Engineer: The target is a bacterial Nudix hydrolase domain-containing protein: MVDFFKYCPMCSTEMVFREESGVKRRVCPGCGFVQYRNPSPAVGMLVLDGNRVLLVKRKFEPFKGLWSIPSGFVEYDEDVRTTAVRELREETGLEVSIDSLAAVESCFDDPRGNAILILYTGVVEGGEMTAADDAVDIGYFALDELPPMAFEAHRKVLSEMADQMPHREG

The starting minibinder is: GGKSPDEEFEEVMERIYRYAEYAKKNLSSDEELEKFLEDIFDSGDLLENQVRALYRYIRELKPKLKYKKYN

Backbone model:
Amino acid sequence: MVDFFKYCPMCSTEMVFREESGVKRRVCPGCGFVQYRNPSPAVGMLVLDGNRVLLVKRKFEPFKGLWSIPSGFVEYDEDVRTTAVRELREETGLEVSIDSLAAVESCFDDPRGNAILILYTGVVEGGEMTAADDAVDIGYFALDELPPMAFEAHRKVLSEMADQMPHREG
Amino acid sequence: GGKSPDEEFEEVMERIYRYAEYAKKNLSSDEELEKFLEDIFDSGDLLENQVRALYRYIRELKPKLKYKKYN
Repeated sequence: MVDFFKYCPMCSTEMVFREESGVKRRVCPGCGFVQYRNPSPAVGMLVLDGNRVLLVKRKFEPFKGLWSIPSGFVEYDEDVRTTAVRELREETGLEVSIDSLAAVESCFDDPRGNAILILYTGVVEGGEMTAADDAVDIGYFALDELPPMAFEAHRKVLSEMADQMPHREG
Repeated sequence: GGKSPDEEFEEVMERIYRYAEYAKKNLSSDEELEKFLEDIFDSGDLLENQVRALYRYIRELKPKLKYKKYN
């Protein structure tokens, strides 16, 4: 795991593994510092137009050039809903209001580390769709004809939404 | 602006892409994929979340290959 401190950030003693209640953690035998490893909170916005969802083509690694739900990590001092709206605006140019909470997913296949992804549905209020910031392209895609997706959690949620759409029964 | 890539993370992504291209060219069965992914994990070259990421990328390139552990 690439994110372990080899040396204690408090006292420079070499960290060791210690198991406690079935969980291994790096601890400092010198000063007692414990390195906790929590999944990173991320938030994204599902913007639908009929059976199509707004996706962005990734500008940076991991999986540069693959598609994802517009999303980003929640900042330490920022409300999760504020992050969702801000990230969407930055990546797509759209102004969106949050409609509802759609999903909470664990992500175990992000090469940056494990995450918890919170997904809201959103309603477009304005703006002009322009790929920017962390996106090189944007577009609406049919839920049953997704482009190559960067993350399984995104594909899973979109597939589940596709299964619930009324048009699939007509 | 997003976070700048770490040189170490860029090296991890390069390994993932090289492994995936090797798999696309050379693997033709689920058993070959299973051994390939397990060998990478056992070597410590990638962390488990990174092996999962590699598998998911291989699936985008070659959807018929499956690894039952991660399905």

Analyst: However plausible they look, the structures and binding effects here are all computed, not measured.

Engineer: Tell me plainly whether G1A/Y17D/L47F helps or harms binding.

Analyst: Neither, really, by prediction, so the starting design remains the baseline. In the binder's first helix, Asp17 loses the hydrogen bond that Tyr17 makes to target Glu61. Binder loop residue 47 trades target Met1 for Asp3 and Phe4, while binder position 1 has no lasting contact either way. The pose shifts, and binder Arg56 leaves target Glu152. Gains and losses may cancel.

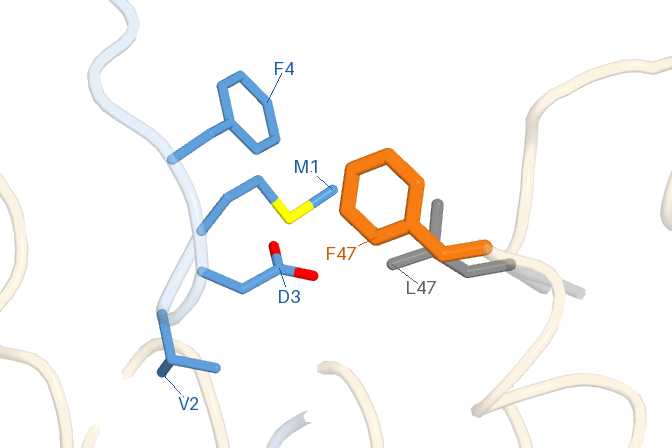
L47F near target Met1, Asp3 and Phe4, with the old side chain gray, the new one orange and target residues blue. Here and below, any dashes link polar atoms that lie close in one sampled model; the discussion ignores those that don't recur across predictions.

Engineer: Is F9V/Y57N an improvement over the baseline?

Analyst: No, it's predicted to be a large step backward. Binder Phe9, in the first helix, lies against target Glu61, Pro62, Pro111 and Arg112, and binder Tyr57, in the third, meets target Phe63. With both rings gone, the binder cannot be placed reliably. Smaller side chains probably cover these target loops poorly, though this round cannot separate the swaps.

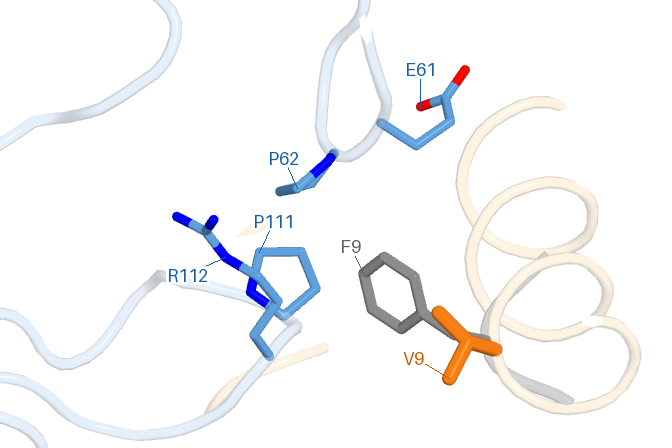
F9V overlaid on the earlier pose, beside target Glu61, Pro62, Pro111 and Arg112.

Engineer: Identify the impact of L47D/N49T on binding strength.

Analyst: Predicted strength is essentially unaffected, and the baseline stands. Binder Asp47 gives up leucine's contact with target Met1. In the binder's third helix, Asn49 hydrogen-bonds to the backbone of target Asp110, whereas Thr49 rests against target Gly113 and bonds to Asn114. One polar attachment seems to substitute for another.

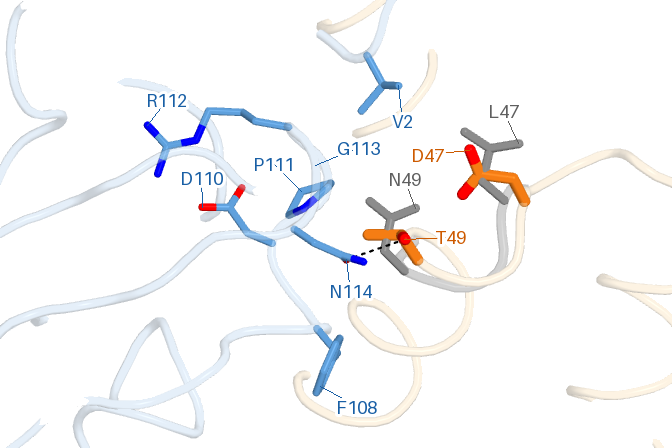
L47D/N49T with target Asp110, Gly113 and Asn114.

Engineer: Does Q50F help or harm?

Analyst: It harms predicted binding badly. Gln50, in the binder's third helix, sits against target Pro111 and hydrogen-bonds to its backbone. With phenylalanine there, no dependable pose emerges. The ring cannot supply that bond and may also be too bulky for the site.

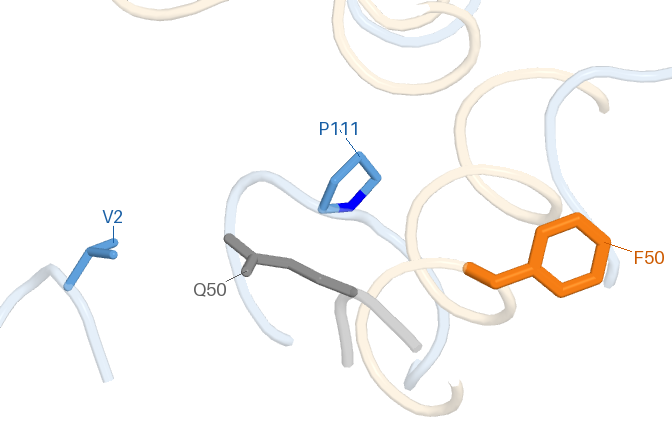
Q50F overlaid on the earlier pose, near target Val2 and Pro111.

Engineer: Does N49L/R52K improve on the baseline?

Analyst: No, it's a major computed setback, with no trustworthy pose. Leucine cannot reproduce the bond from binder Asn49 to the backbone of target Asp110. Binder Arg52 lies along target Phe108 and Asp109, and lysine keeps its charge but lacks its broad, flat end. Either loss could be responsible.

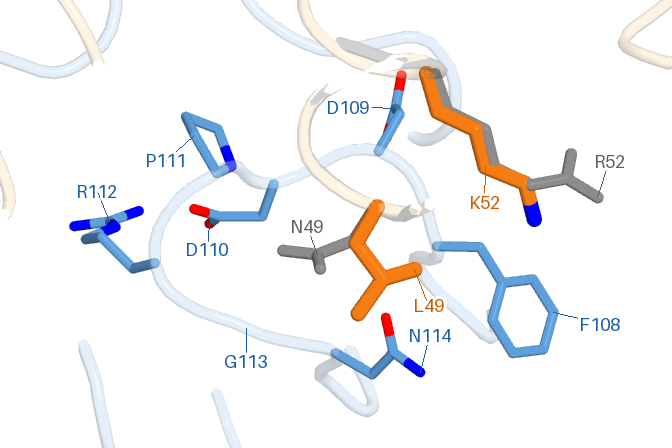
N49L/R52K superimposed on the earlier pose, with target Phe108, Asp109 and Asp110.

Engineer: What does L47P do to binding strength?

Analyst: Predicted strength increases, making this the new baseline. Binder Leu47 contacts target Met1, while Pro47 only grazes target Asp3, so these contacts don't explain the gain. Proline restricts the backbone and may steady the loop leading into the binder's third helix.

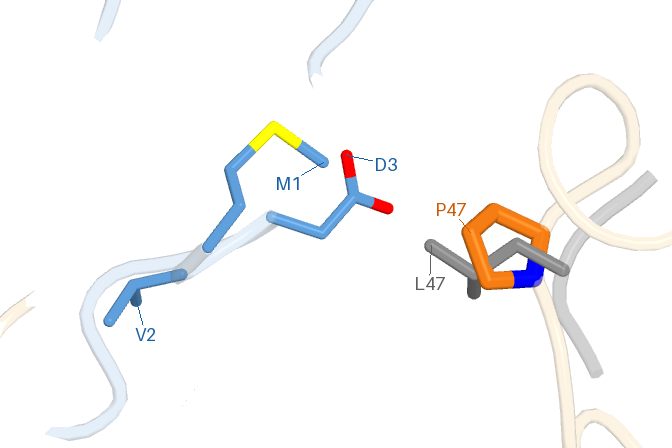
L47P beside target Met1, Val2 and Asp3.

Engineer: Tell me whether Y57N alone helps or harms.

Analyst: It harms, severely, in the prediction. In this baseline, binder Tyr57 leans on target Phe63 and hydrogen-bonds to both that residue's backbone and target Glu61. Asn57 hardly reaches Phe63. Binder Arg56 also loses touch with it, and new contacts from binder Met13 to target Pro62 and Phe63 don't compensate. Asparagine is polar but apparently too short, which could also account for the F9V/Y57N result.

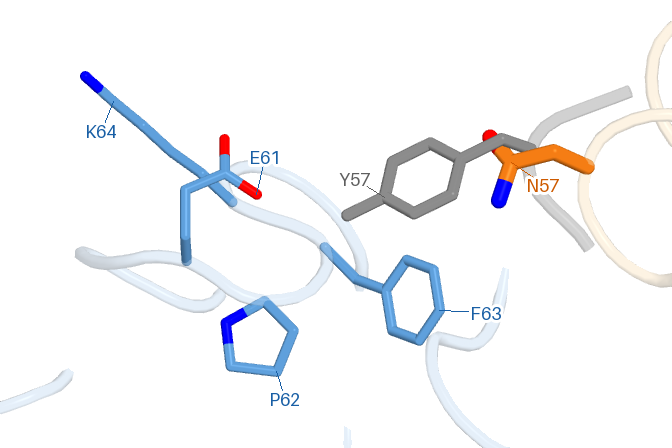
Y57N with target Glu61, Pro62, Phe63 and Lys64.

Engineer: Is E48Y/A53V/E60F an improvement?

Analyst: No, it's modelled as far worse, and its placement is uncertain. All three swaps are in the binder's third helix, where Glu48 has no stable partner, Ala53 nestles against target Pro111 and Glu60 meets target Leu66. Branched valine might crowd the proline, but the new aromatic rings could also be at fault.

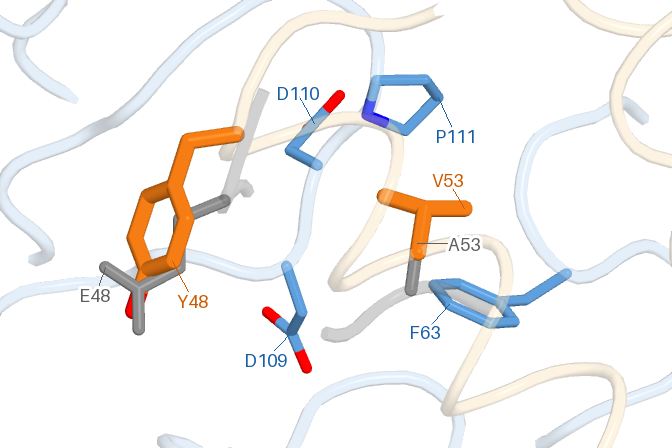
E48Y/A53V near target Phe63, Asp109, Asp110 and Pro111.

Engineer: How does E48A/R52Q/A53E affect binding strength?

Analyst: Expected strength falls sharply, and no convincing pose remains. Binder position 48 has little contact to lose. Binder Gln52, however, removes a positive charge beside target Phe108 and Asp109, while Glu53 replaces the small alanine facing target Pro111. Extra bulk and negative charge plausibly suit this acidic loop poorly, though no swap is isolated.

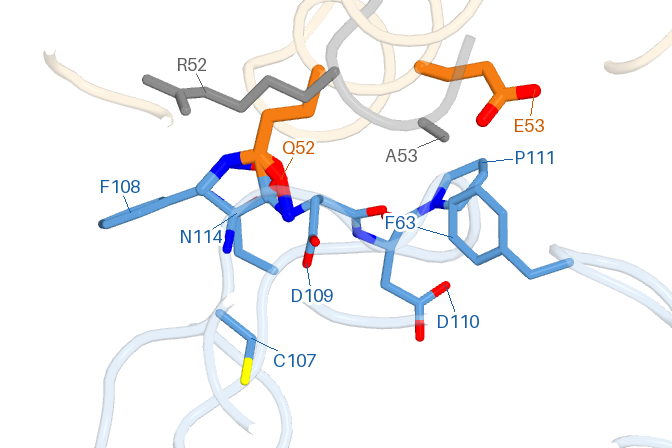
R52Q/A53E with target Phe108, Asp109, Asp110 and Pro111.

Engineer: Does E8R/I16T/P47G help or harm?

Analyst: It does considerable harm to predicted binding. In the binder's first helix, Arg8 gains contact with target Met1, and Thr16 loses isoleucine's faint touch on target Pro111. Binder Gly47 only brushes target Met1 and Asp3. The pose shifts, bringing binder Glu10 near the like-charged target Glu61 and breaking polar links from binder Asn49, Arg56 and Tyr57 to target Pro111, Glu152 and Glu61, respectively. A looser loop is one possible cause.

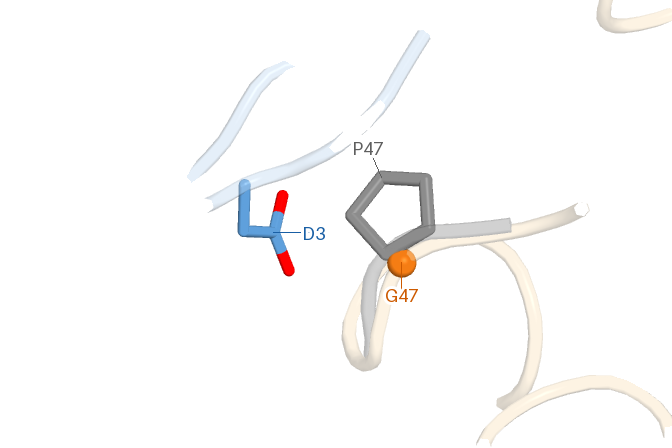
P47G near target Asp3, with the old binder overlaid on the new pose.

Engineer: Is R18E/R56Q/E60V better than the baseline?

Analyst: Yes, it's a predicted improvement, and all three swaps carry forward. Binder Arg56 forms a salt bridge with target Glu152 and bonds to the backbone of target Met149. Gln56 instead hydrogen-bonds to target Arg155 and touches Asp109, keeping the contact with Phe63. Binder Arg59 takes over the salt bridge, although it also approaches the positive Arg155. Binder Val60 retains glutamate's contact with target Leu66, arguably a better hydrophobic match, and binder position 18 stays out of contact. The credit can't be divided.

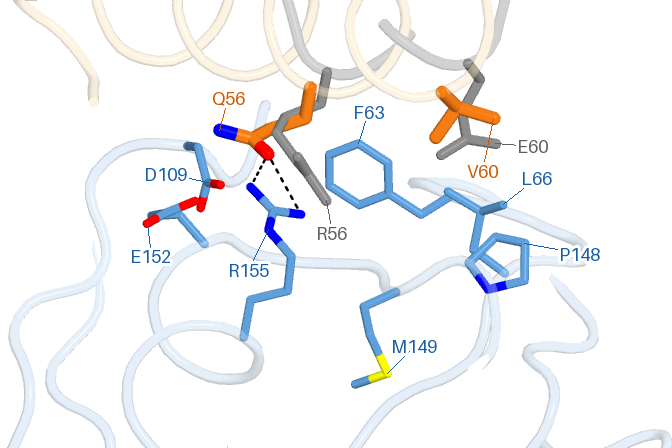
R56Q/E60V with target Phe63, Leu66, Asp109, Met149, Glu152 and Arg155.

Engineer: Identify the impact of R52K/A53N/Y57E.

Analyst: Computed binding strength decreases greatly, leaving no reliable pose. The swaps alter the binder residues facing target Phe108, Asp109 and Pro111, and remove the tyrosine that holds target Glu61 and Phe63. Losing that ring is already costly in Y57N, and binder Glu57 might also repel target Glu61. The other swaps may add to the damage.

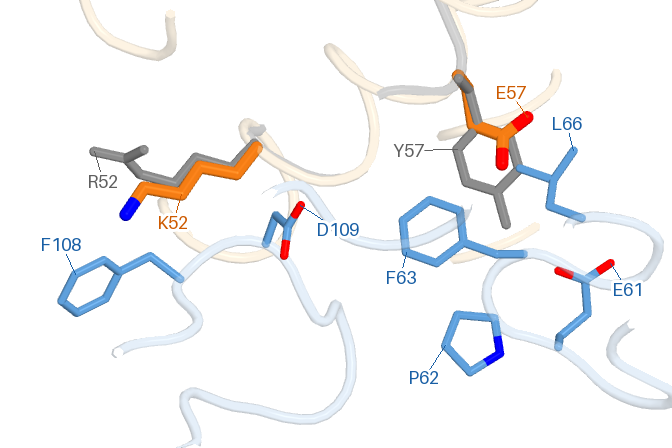
R52K/Y57E overlaid on the earlier pose, with target Glu61, Phe63, Phe108 and Asp109.

Engineer: Plainly, does Q50L help or harm?

Analyst: It harms modelled binding. Binder Leu50 still touches target Pro111 but lacks glutamine's hydrogen bond to its backbone, and binder Asn49 loses its own bond to that proline. Together with Q50F, this suggests that hydrophobic contact alone is insufficient here, with leucine tolerated better than a ring.

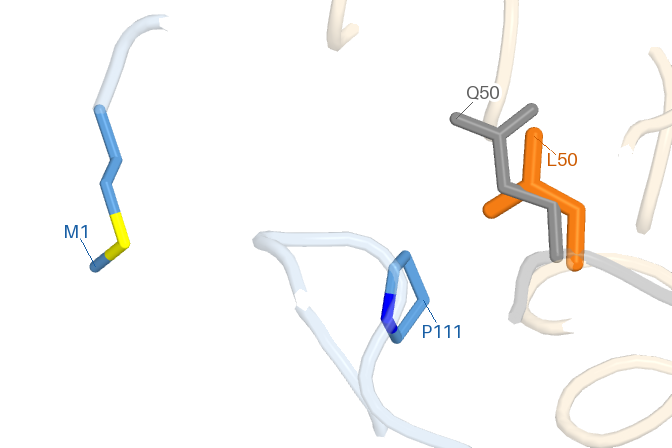
Q50L beside target Met1 and Pro111.

Engineer: Is F9L/E48Q an improvement?

Analyst: No, it's predicted to be on par, so the baseline holds. Binder Leu9 keeps target Glu61 and Arg112 but lets go of Met1, Pro62 and Pro111, and binder Gln48 loses a glancing contact with target Phe108. Binder Tyr57 drops its hydrogen bonds and Gln56 leaves target Phe63. Perhaps in compensation, binder Met13 and Tyr17 engage Phe63, and binder Ile16 settles against Pro111.

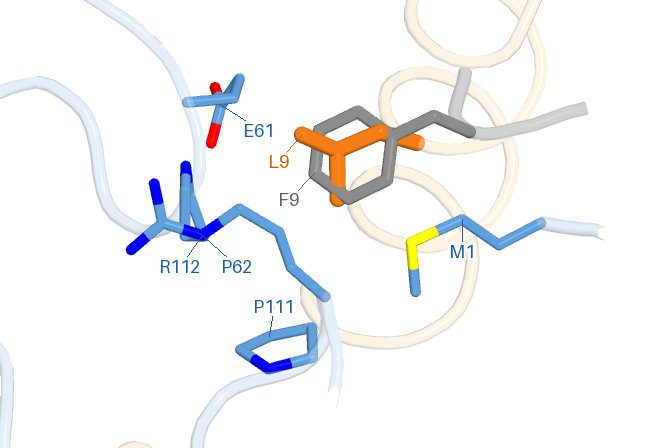
F9L with target Met1, Glu61, Pro62, Pro111 and Arg112.

Engineer: What is the effect of F9L/A20L on binding strength?

Analyst: Predicted strength increases, and this becomes the baseline. Binder Leu9 again keeps only target Glu61 and Arg112, while binder Val60 gains target Pro148. Position 20, in the binder's first helix, has no persistent target contact before or after. The previous round hints that A20L matters, perhaps through packing within the binder, but neither swap appears alone.

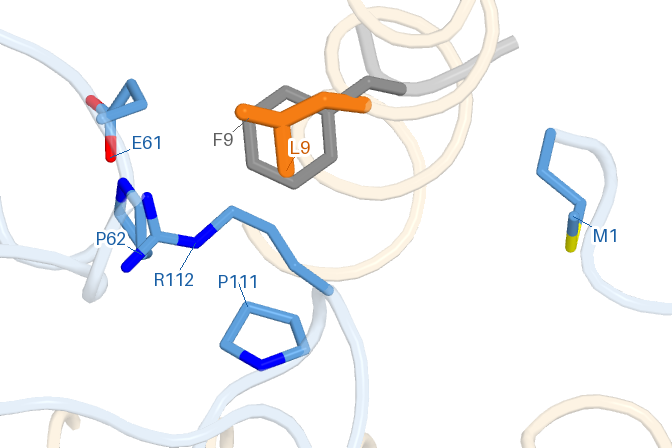
F9L among target Met1, Glu61, Pro62, Pro111 and Arg112.

Engineer: Does A53H/Q56N/V60R help or harm?

Analyst: It harms predicted binding heavily, and no credible pose results. Binder His53 needs much more room than alanine beside target Pro111. Binder Asn56 may fall short of glutamine's partner, target Arg155. Binder Arg60 puts a long, charged side chain where valine meets target Leu66 and Pro148. Any of these could contribute.

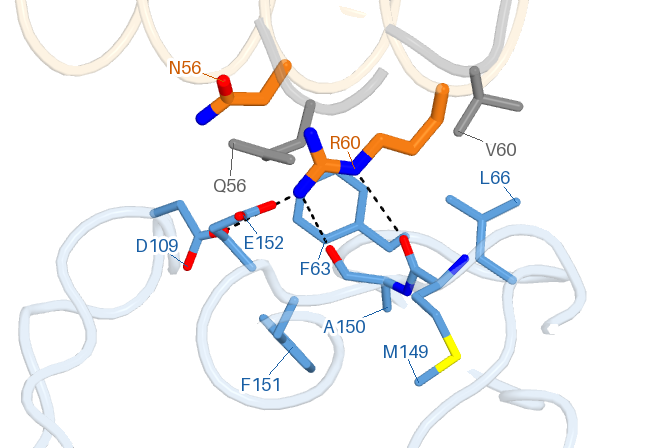
Q56N/V60R with target Phe63, Leu66, Asp109 and Glu152.

Engineer: Which design is best overall?

Analyst: The one combining L47P, R18E/R56Q/E60V and F9L/A20L. It has a confidently modelled interface and is predicted to bind far better than the start.

Its sequence is: GGKSPDEELEEVMERIYEYLEYAKKNLSSDEELEKFLEDIFDSGDLPENQVRALYQYIRVLKPKLKYKKYN

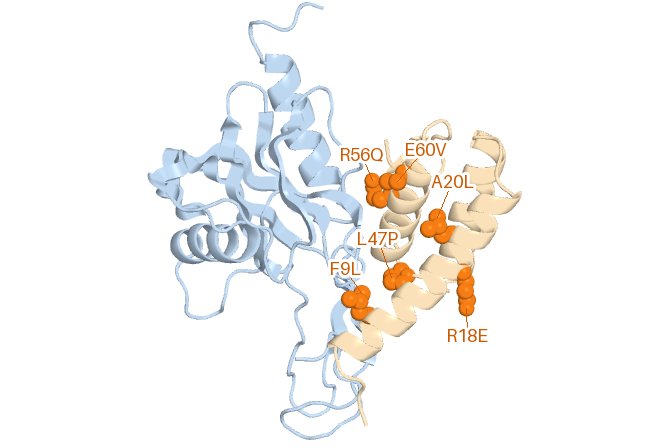
The whole final complex, with the target pale blue, the binder pale orange and side chains that differ from the start as orange spheres.

Engineer: What does this target want from a binder?

Analyst: The predictions favor a third helix that fits closely against the target's loops and hydrogen-bonds to their backbones. The clearest cases are binder Gln50, with its amide at target Pro111, and Tyr57, whose ring and hydroxyl reach target Phe63 and Glu61. Hydrophobic replacements at 50 and a short side chain at 57 fare poorly.

Combined swaps give less certain support for a hydrogen-bonding asparagine or threonine at binder position 49, arginine at 52 and a small alanine at 53. Binder Gln56 near target Arg155 and Val60 against target Leu66 and Pro148 also belong to a favored combination.

In the binder's first helix, phenylalanine or leucine at 9 joins Met13 and Tyr17 around target Glu61, though Tyr17 may be replaceable. Binder Pro47, and possibly Leu20, seem to help by supporting the fold. The predictions discourage combinations that enlarge binder position 53, strip the polar group from 49 or add negative charge facing the target's acidic loop residues.